Q: The target is a fumarylacetoacetase-like C-terminal domain-containing protein.

Target sequence: MLQRPSKIVCVGRNYAAHAAELNNPIPSEPLLFIKPPSSWAVLPKIAIPTQQGACHHELEIAVRIAQPLRRATLREAREAIDAAALALDLTLRDVQDKLKQQGQPWERAKAFDGACVMAPWMEFSNLDVQLEQVQQSTFVLRRNGVEQQRGDARQMLMPIAELVAHISHVFSLEAGDVILTGTPAGVGPLTPRDMLELEWQIGSHSEKWSGQVIKND

Starting nanobody, numbered sequentially like the target: QVQLVESGGGVVQPGRSLRLSCAASGFPFYYFAMGWYRQAPGKQRELVASIIIFINETNYADSVKGRFTISRDNSKNTMYLQMNSLKPEDTAVYYCARSARPTSSLTEDDAYWGQGTQVTVSS

Structure prediction before any mutation:
Amino acid sequence: MLQRPSKIVCVGRNYAAHAAELNNPIPSEPLLFIKPPSSWAVLPKIAIPTQQGACHHELEIAVRIAQPLRRATLREAREAIDAAALALDLTLRDVQDKLKQQGQPWERAKAFDGACVMAPWMEFSNLDVQLEQVQQSTFVLRRNGVEQQRGDARQMLMPIAELVAHISHVFSLEAGDVILTGTPAGVGPLTPRDMLELEWQIGSHSEKWSGQVIKND
Amino acid sequence: QVQLVESGGGVVQPGRSLRLSCAASGFPFYYFAMGWYRQAPGKQRELVASIIIFINETNYADSVKGRFTISRDNSKNTMYLQMNSLKPEDTAVYYCARSARPTSSLTEDDAYWGQGTQVTVSS
Repeated sequence: MLQRPSKIVCVGRNYAAHAAELNNPIPSEPLLFIKPPSSWAVLPKIAIPTQQGACHHELEIAVRIAQPLRRATLREAREAIDAAALALDLTLRDVQDKLKQQGQPWERAKAFDGACVMAPWMEFSNLDVQLEQVQQSTFVLRRNGVEQQRGDARQMLMPIAELVAHISHVFSLEAGDVILTGTPAGVGPLTPRDMLELEWQIGSHSEKWSGQVIKND
Repeated sequence: QVQLVESGGGVVQPGRSLRLSCAASGFPFYYFAMGWYRQAPGKQRELVASIIIFINETNYADSVKGRFTISRDNSKNTMYLQMNSLKPEDTAVYYCARSARPTSSLTEDDAYWGQGTQVTVSS
């Protein structure tokens, strides 16, 4: 049985170009929201609702928390990150747009079954070196062979360790919890049978993973 | 435009207190490290205290530990320095500083500076 995190904490608008493409201001503080354990899914299946308007991909770096954190220092936050992966923060965009207009919570758009799709974890053996490499990494989403998103982690408004420290001052983090660190520009809709490729360049290494979009109705 | 405006300086007797304020504007305050530097006549500028705004993590020069307290009010985009038990050697121009980029460390070589406020401790 796959072990699921107790929560998945996500950040909105952590890349300036993505905020701009959706006509959103950069927030005075990071926008946080939570996906529940029932949202947790793994490649190669990318299951989307098809009856609730457009479902968009959002390619993100995810990190795993190895031990409890509450009101952590930056050092404590760095020491607690023991793995990273690429992930899809699947979003019902038409639903989200209506919720934003009405000033309502985003759970209906963000927290549906399968809304967090994980590539395999890269487990850290040298935490300082590998976290820094992740923070300097680039990552790409292709849909049916065509590049849709290209991220550069150096462009995060709040970098990974700082984000984890910040979140620990808002929510207690438990061992196994996951943080999605934001998406770059280029979000867009998915259609059943789409083939997605996620590519990650970390230091001198490059890794690729694939998945197929299927209905989740 | 980035603006850092210091206030609260003045002349006080030894053993008294002052509170400095730094009003910040033109940037997303929450994301930065900030601090207070001071420069006495004929001396190099030195860091007095620093704060990572988003987690309220503070550091102090040894010469001021236990006497000075740095703090911030995110709702007012303002950083403070409470200076207690002032000594003549605390006499200096005090500068508010911000880190160069979001989340970067505060360093003297790569900081944005306020205009400074004079603190004079004398009888």

A: Every structure and binding outcome here is a computed prediction, not an assay result.

Q: Does the binder mutation Phe54→Lys disrupt association with the target?

A: Yes, association is predicted to suffer. Phe54, in CDR2, rests against the target's Leu74, Met158 and Glu162, while the lysine variant has no reliable placement. A charge probably suits this largely greasy patch poorly, even with a glutamate nearby.

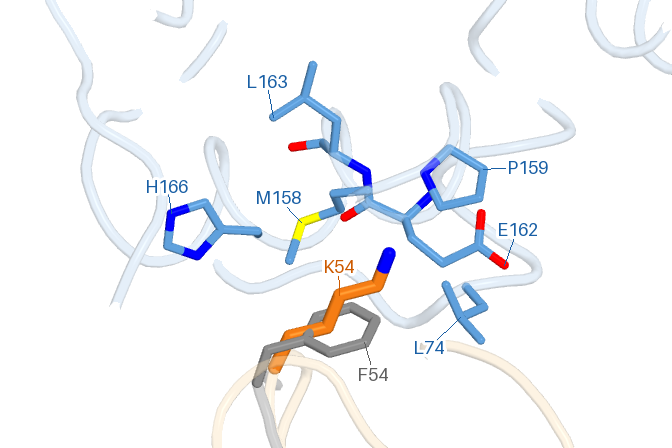
Phe54→Lys laid onto the earlier pose, with the old side chain gray, the new one orange, and target residues including Leu74, Met158 and Glu162 blue. Here and below, any dashes link polar atoms that lie close in one sampled model; the text follows the consensus of the predictions, so the two can differ.

Q: Assume Phe54→Tyr is introduced instead. Is binding predicted to drop?

A: Yes, it is predicted to drop. Tyrosine keeps the ring and adds only a hydroxyl, which may be costly to bury beside the target's Leu74 and Met158. The variant's position is too uncertain to confirm that.

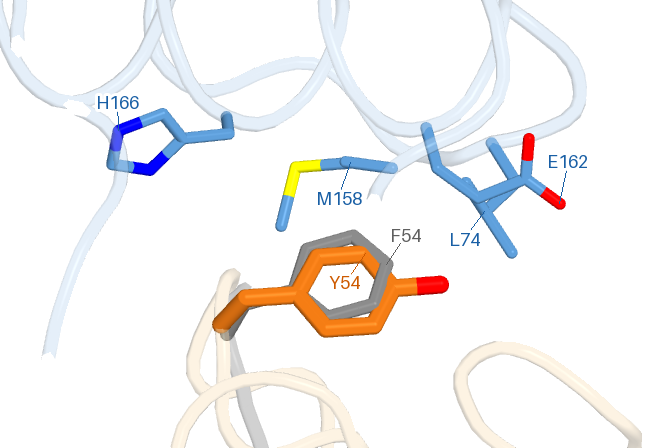
Phe54→Tyr beside target residues Leu74, Met158, Glu162 and His166.

Q: Does Phe54→Lys + Thr103→Leu bind more tightly than the incumbent, the best design so far?

A: No, less tightly, by prediction. Thr103, in CDR3, lies against the target's Met158, Pro159 and Glu162, but the new contacts are unclear. Since lysine at 54 is unfavorable alone, this step says little about the leucine.

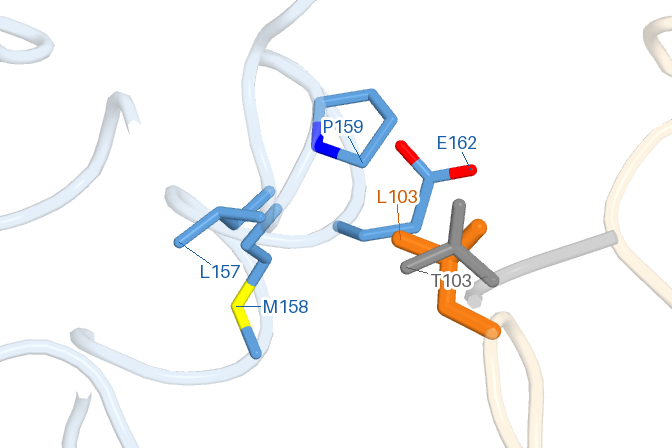
Thr103→Leu beside target residues Leu157, Met158, Pro159 and Glu162.

Q: Does Tyr30→Lys leave affinity intact?

A: No, predicted affinity drops. Tyr30, in CDR1, nestles among the target's Glu29, Pro30, Met158 and His166, and hydrogen-bonds to that histidine. The variant cannot be placed with confidence; a flexible, charged chain is presumably a poor substitute for a broad ring.

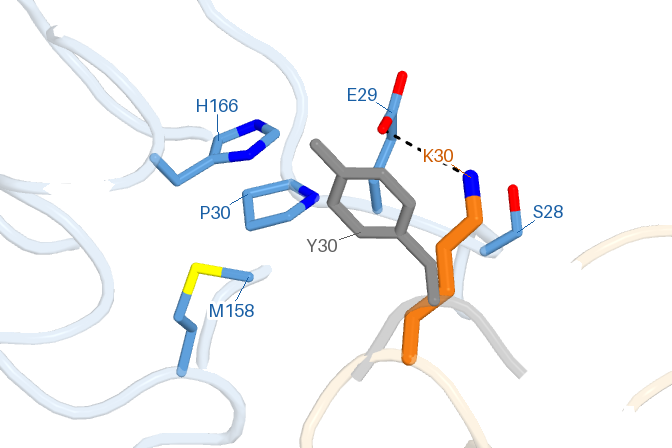
Tyr30→Lys among target residues Glu29, Pro30, Met158 and His166.

Q: True or false: Tyr31→Trp + Ile55→Ser would outperform the incumbent.

A: False, it is expected to underperform. Tyr31, in CDR1, meets the target's Glu29, Pro30, Leu157 and Met158, while Ile55, in CDR2, meets its Leu74, Ala165 and His169. Tryptophan may crowd its site and serine gives up nonpolar surface, but with both changed and no dependable structure, neither can be singled out.

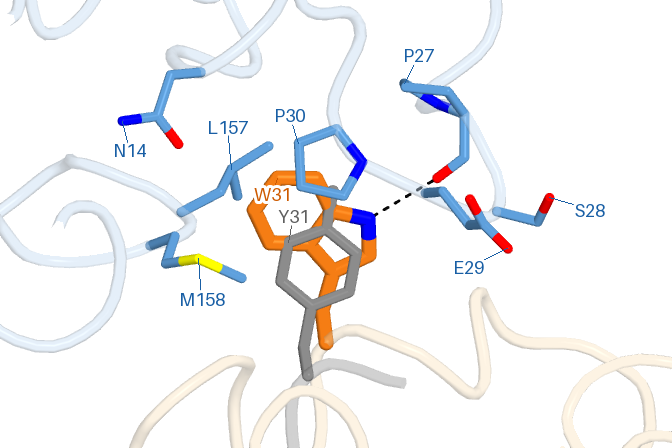
Tyr31→Trp with target residues including Glu29, Pro30, Leu157 and Met158.

Q: Rank Thr103→Ile against the incumbent: which binds more strongly?

A: The incumbent, according to the prediction. Isoleucine replaces threonine's hydroxyl with extra hydrocarbon beside the target's Pro159 and Glu162. Added bulk or lost polarity could be responsible, though the new contacts remain unresolved.

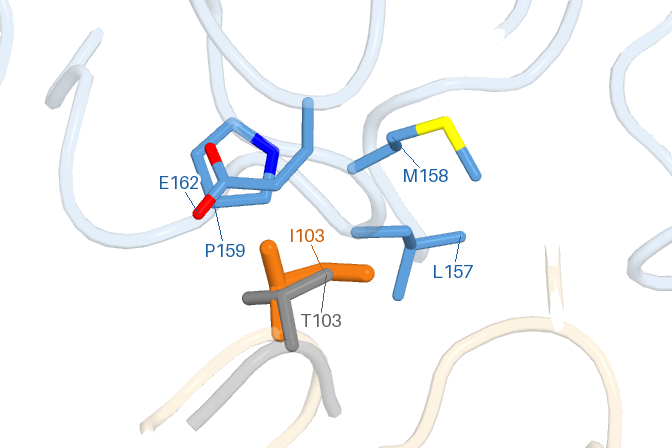
Thr103→Ile near target residues Leu157, Met158, Pro159 and Glu162.

Q: Does Tyr30→Glu disrupt association?

A: Yes, modelled association weakens, and no convincing bound arrangement emerges. Glutamate removes the ring and could repel the target's Glu29. Because lysine also does worse, lost ring packing is a likelier common cause than the sign of the charge.

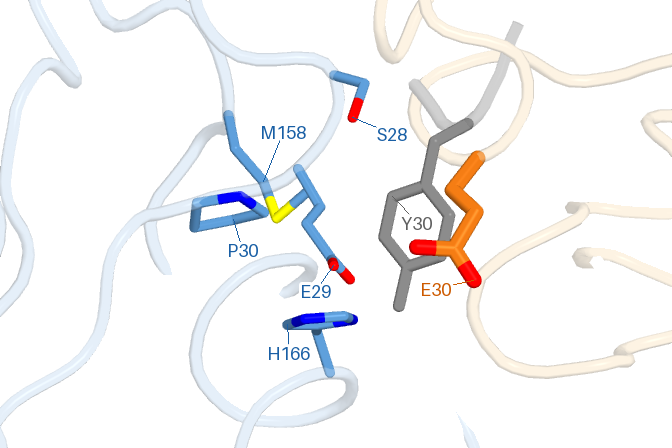
Tyr30→Glu among target residues Glu29, Pro30, Met158 and His166.

Q: Suppose the mutation is Tyr30→Phe. Is binding predicted to drop?

A: No, it is predicted to rise, and this variant becomes the incumbent. Phe30 keeps the contacts with the target's Glu29, Pro30, Met158 and His166 but gives up the hydrogen bond. The binder's Thr103 also loses contact with target Met158. The site seems to value the ring, while the hydroxyl may not repay the cost of leaving water.

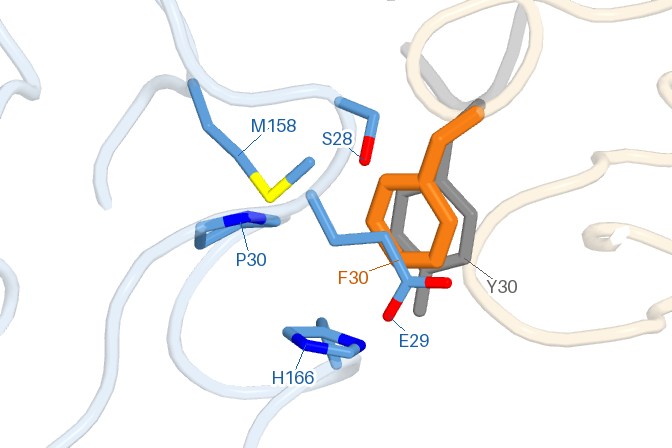
Tyr30→Phe among target residues Glu29, Pro30, Met158 and His166.

Q: Does Phe30→Arg + Thr103→Met bind more tightly than this new incumbent?

A: No, it is predicted to bind far less tightly. Arginine puts a charge where the ring meets the target's Pro30 and Met158, and methionine adds length beside its Pro159 and Glu162. Both resemble earlier unfavorable mutations, but the geometry is uncertain and their effects cannot be separated.

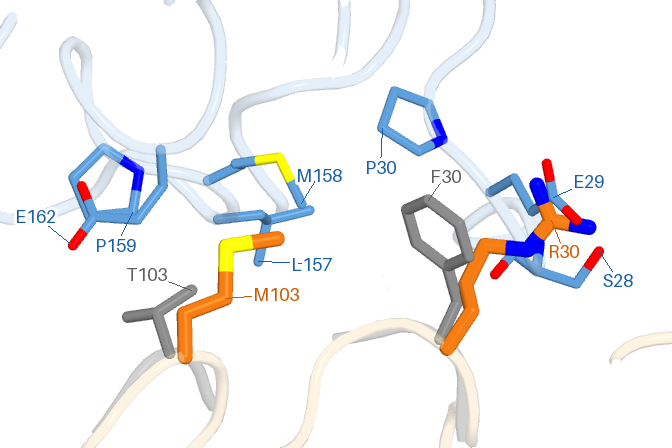
Phe30→Arg + Thr103→Met laid onto the earlier pose, with target residues including Pro30, Met158, Pro159 and Glu162.

Q: Does Ile52→Leu leave affinity unchanged?

A: No, computed affinity actually increases, so Leu52 is carried forward with Phe30. This CDR2 position touches the target's Leu74 both before and after. Leucine's different branching may fit more comfortably, but the contacts alone don't explain the gain.

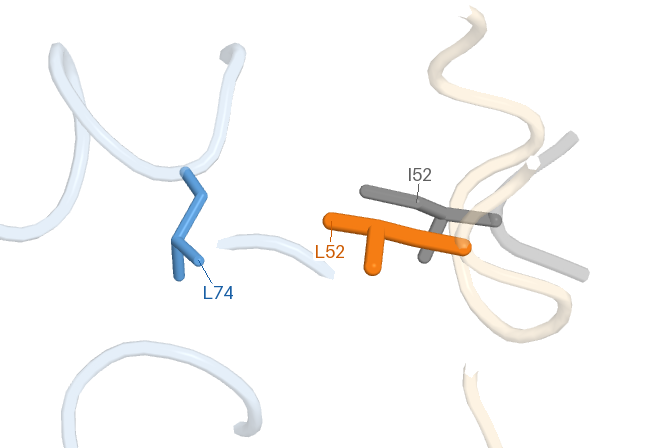
Ile52→Leu next to target residue Leu74.

Q: True or false: Pro102→Ala + Thr103→Gly would outperform the incumbent.

A: True, it is predicted to bind better, and both CDR3 mutations are kept. Pro102 only grazes the target's Leu157, and Ala102 brushes that residue and Pro159. Where Thr103 presses against the target's Pro159 and Glu162, Gly103 hardly reaches them. Extra packing here doesn't account for the gain; a slimmer, more flexible loop may let the rest settle. Neither mutation can be credited alone.

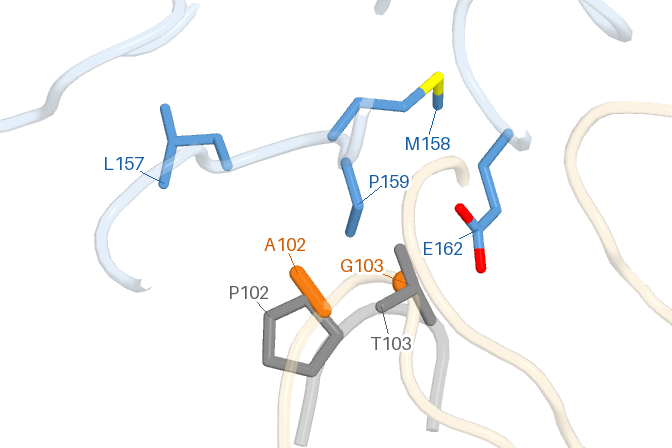
Pro102→Ala + Thr103→Gly beside target residues Leu157, Met158, Pro159 and Glu162.

Q: Rank Phe54→Leu against that design: which binds more strongly?

A: The incumbent, by a wide predicted margin. Its Phe54 now sits against the target's Met158 and Glu162. Leucine keeps both and adds His166, but the binder's Tyr31 loses target Glu29 and its Ile55 loses target Leu74. The flat ring may hold the surrounding interface in register, which greasiness alone apparently cannot do.

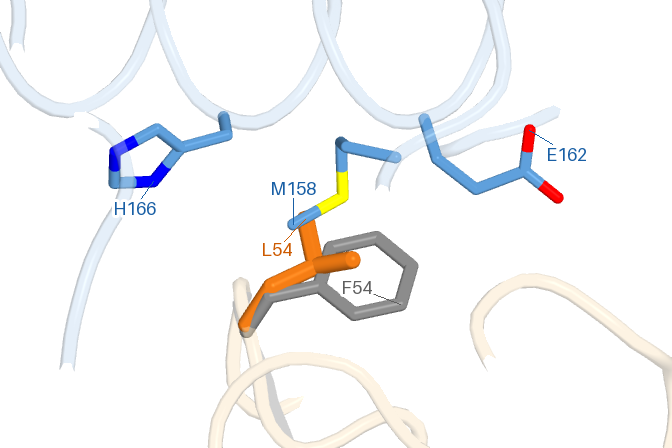
Phe54→Leu beside target residues Met158, Glu162 and His166.

Q: Does Phe54→Tyr + Ile55→Tyr disrupt association?

A: Yes, severely, in the prediction. Tyr54 retains target Glu162 but loses Met158. The incumbent's Ile55 reaches the target's Thr73, Leu74, Ala165, His166 and His169, of which Tyr55 keeps only Ala165 and His169. Elsewhere, binder Leu52 parts from target Leu74, and binder Tyr31 loses target Glu29 and a hydrogen bond to the backbone of target Pro27, although binder Ala102 settles against target Leu157. The larger side chains may together shift the binder.

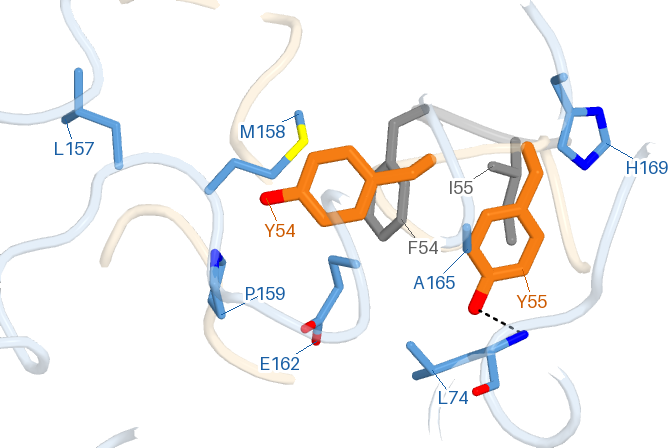
Phe54→Tyr + Ile55→Tyr with target residues including Leu74, Met158, Glu162, Ala165 and His169.

Q: Assume Tyr31→Phe is introduced. Is binding predicted to drop?

A: Yes, it is predicted to drop. The ring still meets the target's Glu29, Pro30, Leu157 and Met158, but the hydrogen bond to its Pro27 backbone is gone. Unlike the hydroxyl at binder position 30, this one appears to earn its place.

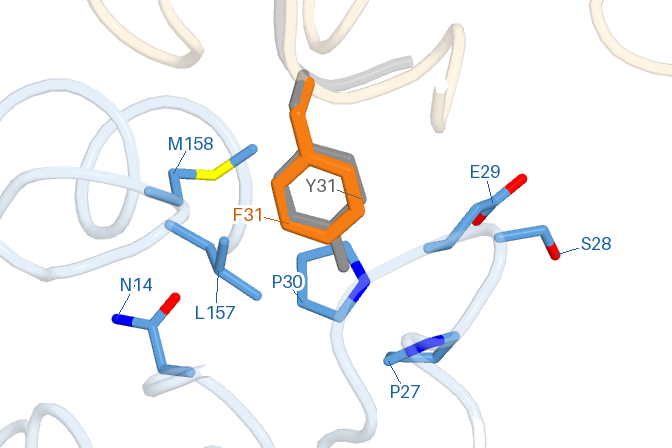
Tyr31→Phe with target residues including Pro27, Glu29, Pro30, Leu157 and Met158.

Q: Does Phe30→Asn bind more tightly than the incumbent?

A: No, its modelled binding is far weaker. Asparagine hydrogen-bonds to the backbone of the target's Ser28 but forfeits the packing against its Glu29, Pro30, Met158 and His166. The binder's Tyr31 and Ala102 gain packing with target Ile26 and Leu157 respectively, while its Ile55 loses target Leu74. The new contacts seem a poor trade for the ring.

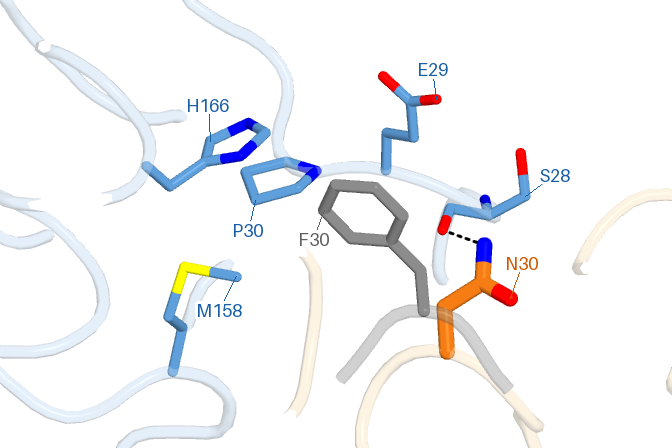
Phe30→Asn among target residues Ser28, Glu29, Pro30, Met158 and His166.

Q: Which design ranks best overall?

A: The one carrying Tyr30→Phe + Ile52→Leu + Pro102→Ala + Thr103→Gly. It is predicted to bind far better than the start, with moderate confidence in the modelled interface.

Its sequence: QVQLVESGGGVVQPGRSLRLSCAASGFPFFYFAMGWYRQAPGKQRELVASILIFINETNYADSVKGRFTISRDNSKNTMYLQMNSLKPEDTAVYYCARSARAGSSLTEDDAYWGQGTQVTVSS

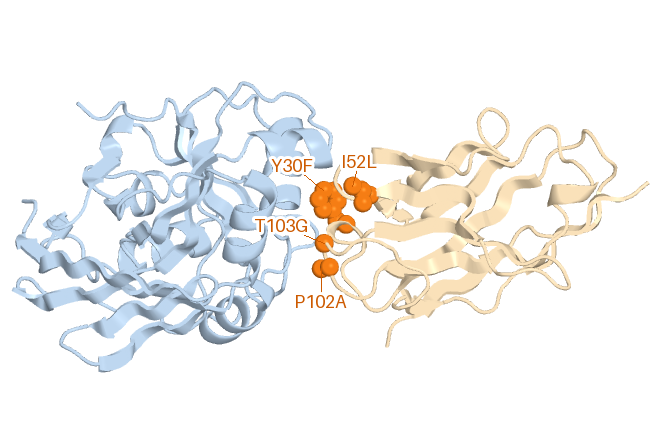
The whole final complex, with the target pale blue, the binder pale orange and the side chains that differ from the start as orange spheres.

Q: What does this target want from a binder?

A: The predictions favor aromatic rings at binder positions 30, 31 and 54, gathered around the target's Met158. Phenylalanine is preferred at 30 and 54, and tyrosine at 31, where it can hydrogen-bond to the target's backbone.

Around the target's Leu74, they favor branched nonpolar side chains: leucine at binder position 52 and isoleucine at 55, though the latter is only ever replaced alongside another mutation. The binder's Glu57 also touches target Thr73 and hydrogen-bonds to the backbone of target Leu74, but no step tests its importance. In CDR3, the small pair Ala102 and Gly103 is favored.

The predictions argue against charged or small polar residues at 30, against lysine, tyrosine or leucine at 54, and probably against added bulk at 103. They also suggest judging each hydrogen bond in its own setting, since removing a tyrosine hydroxyl helps at one position and hurts at its neighbor.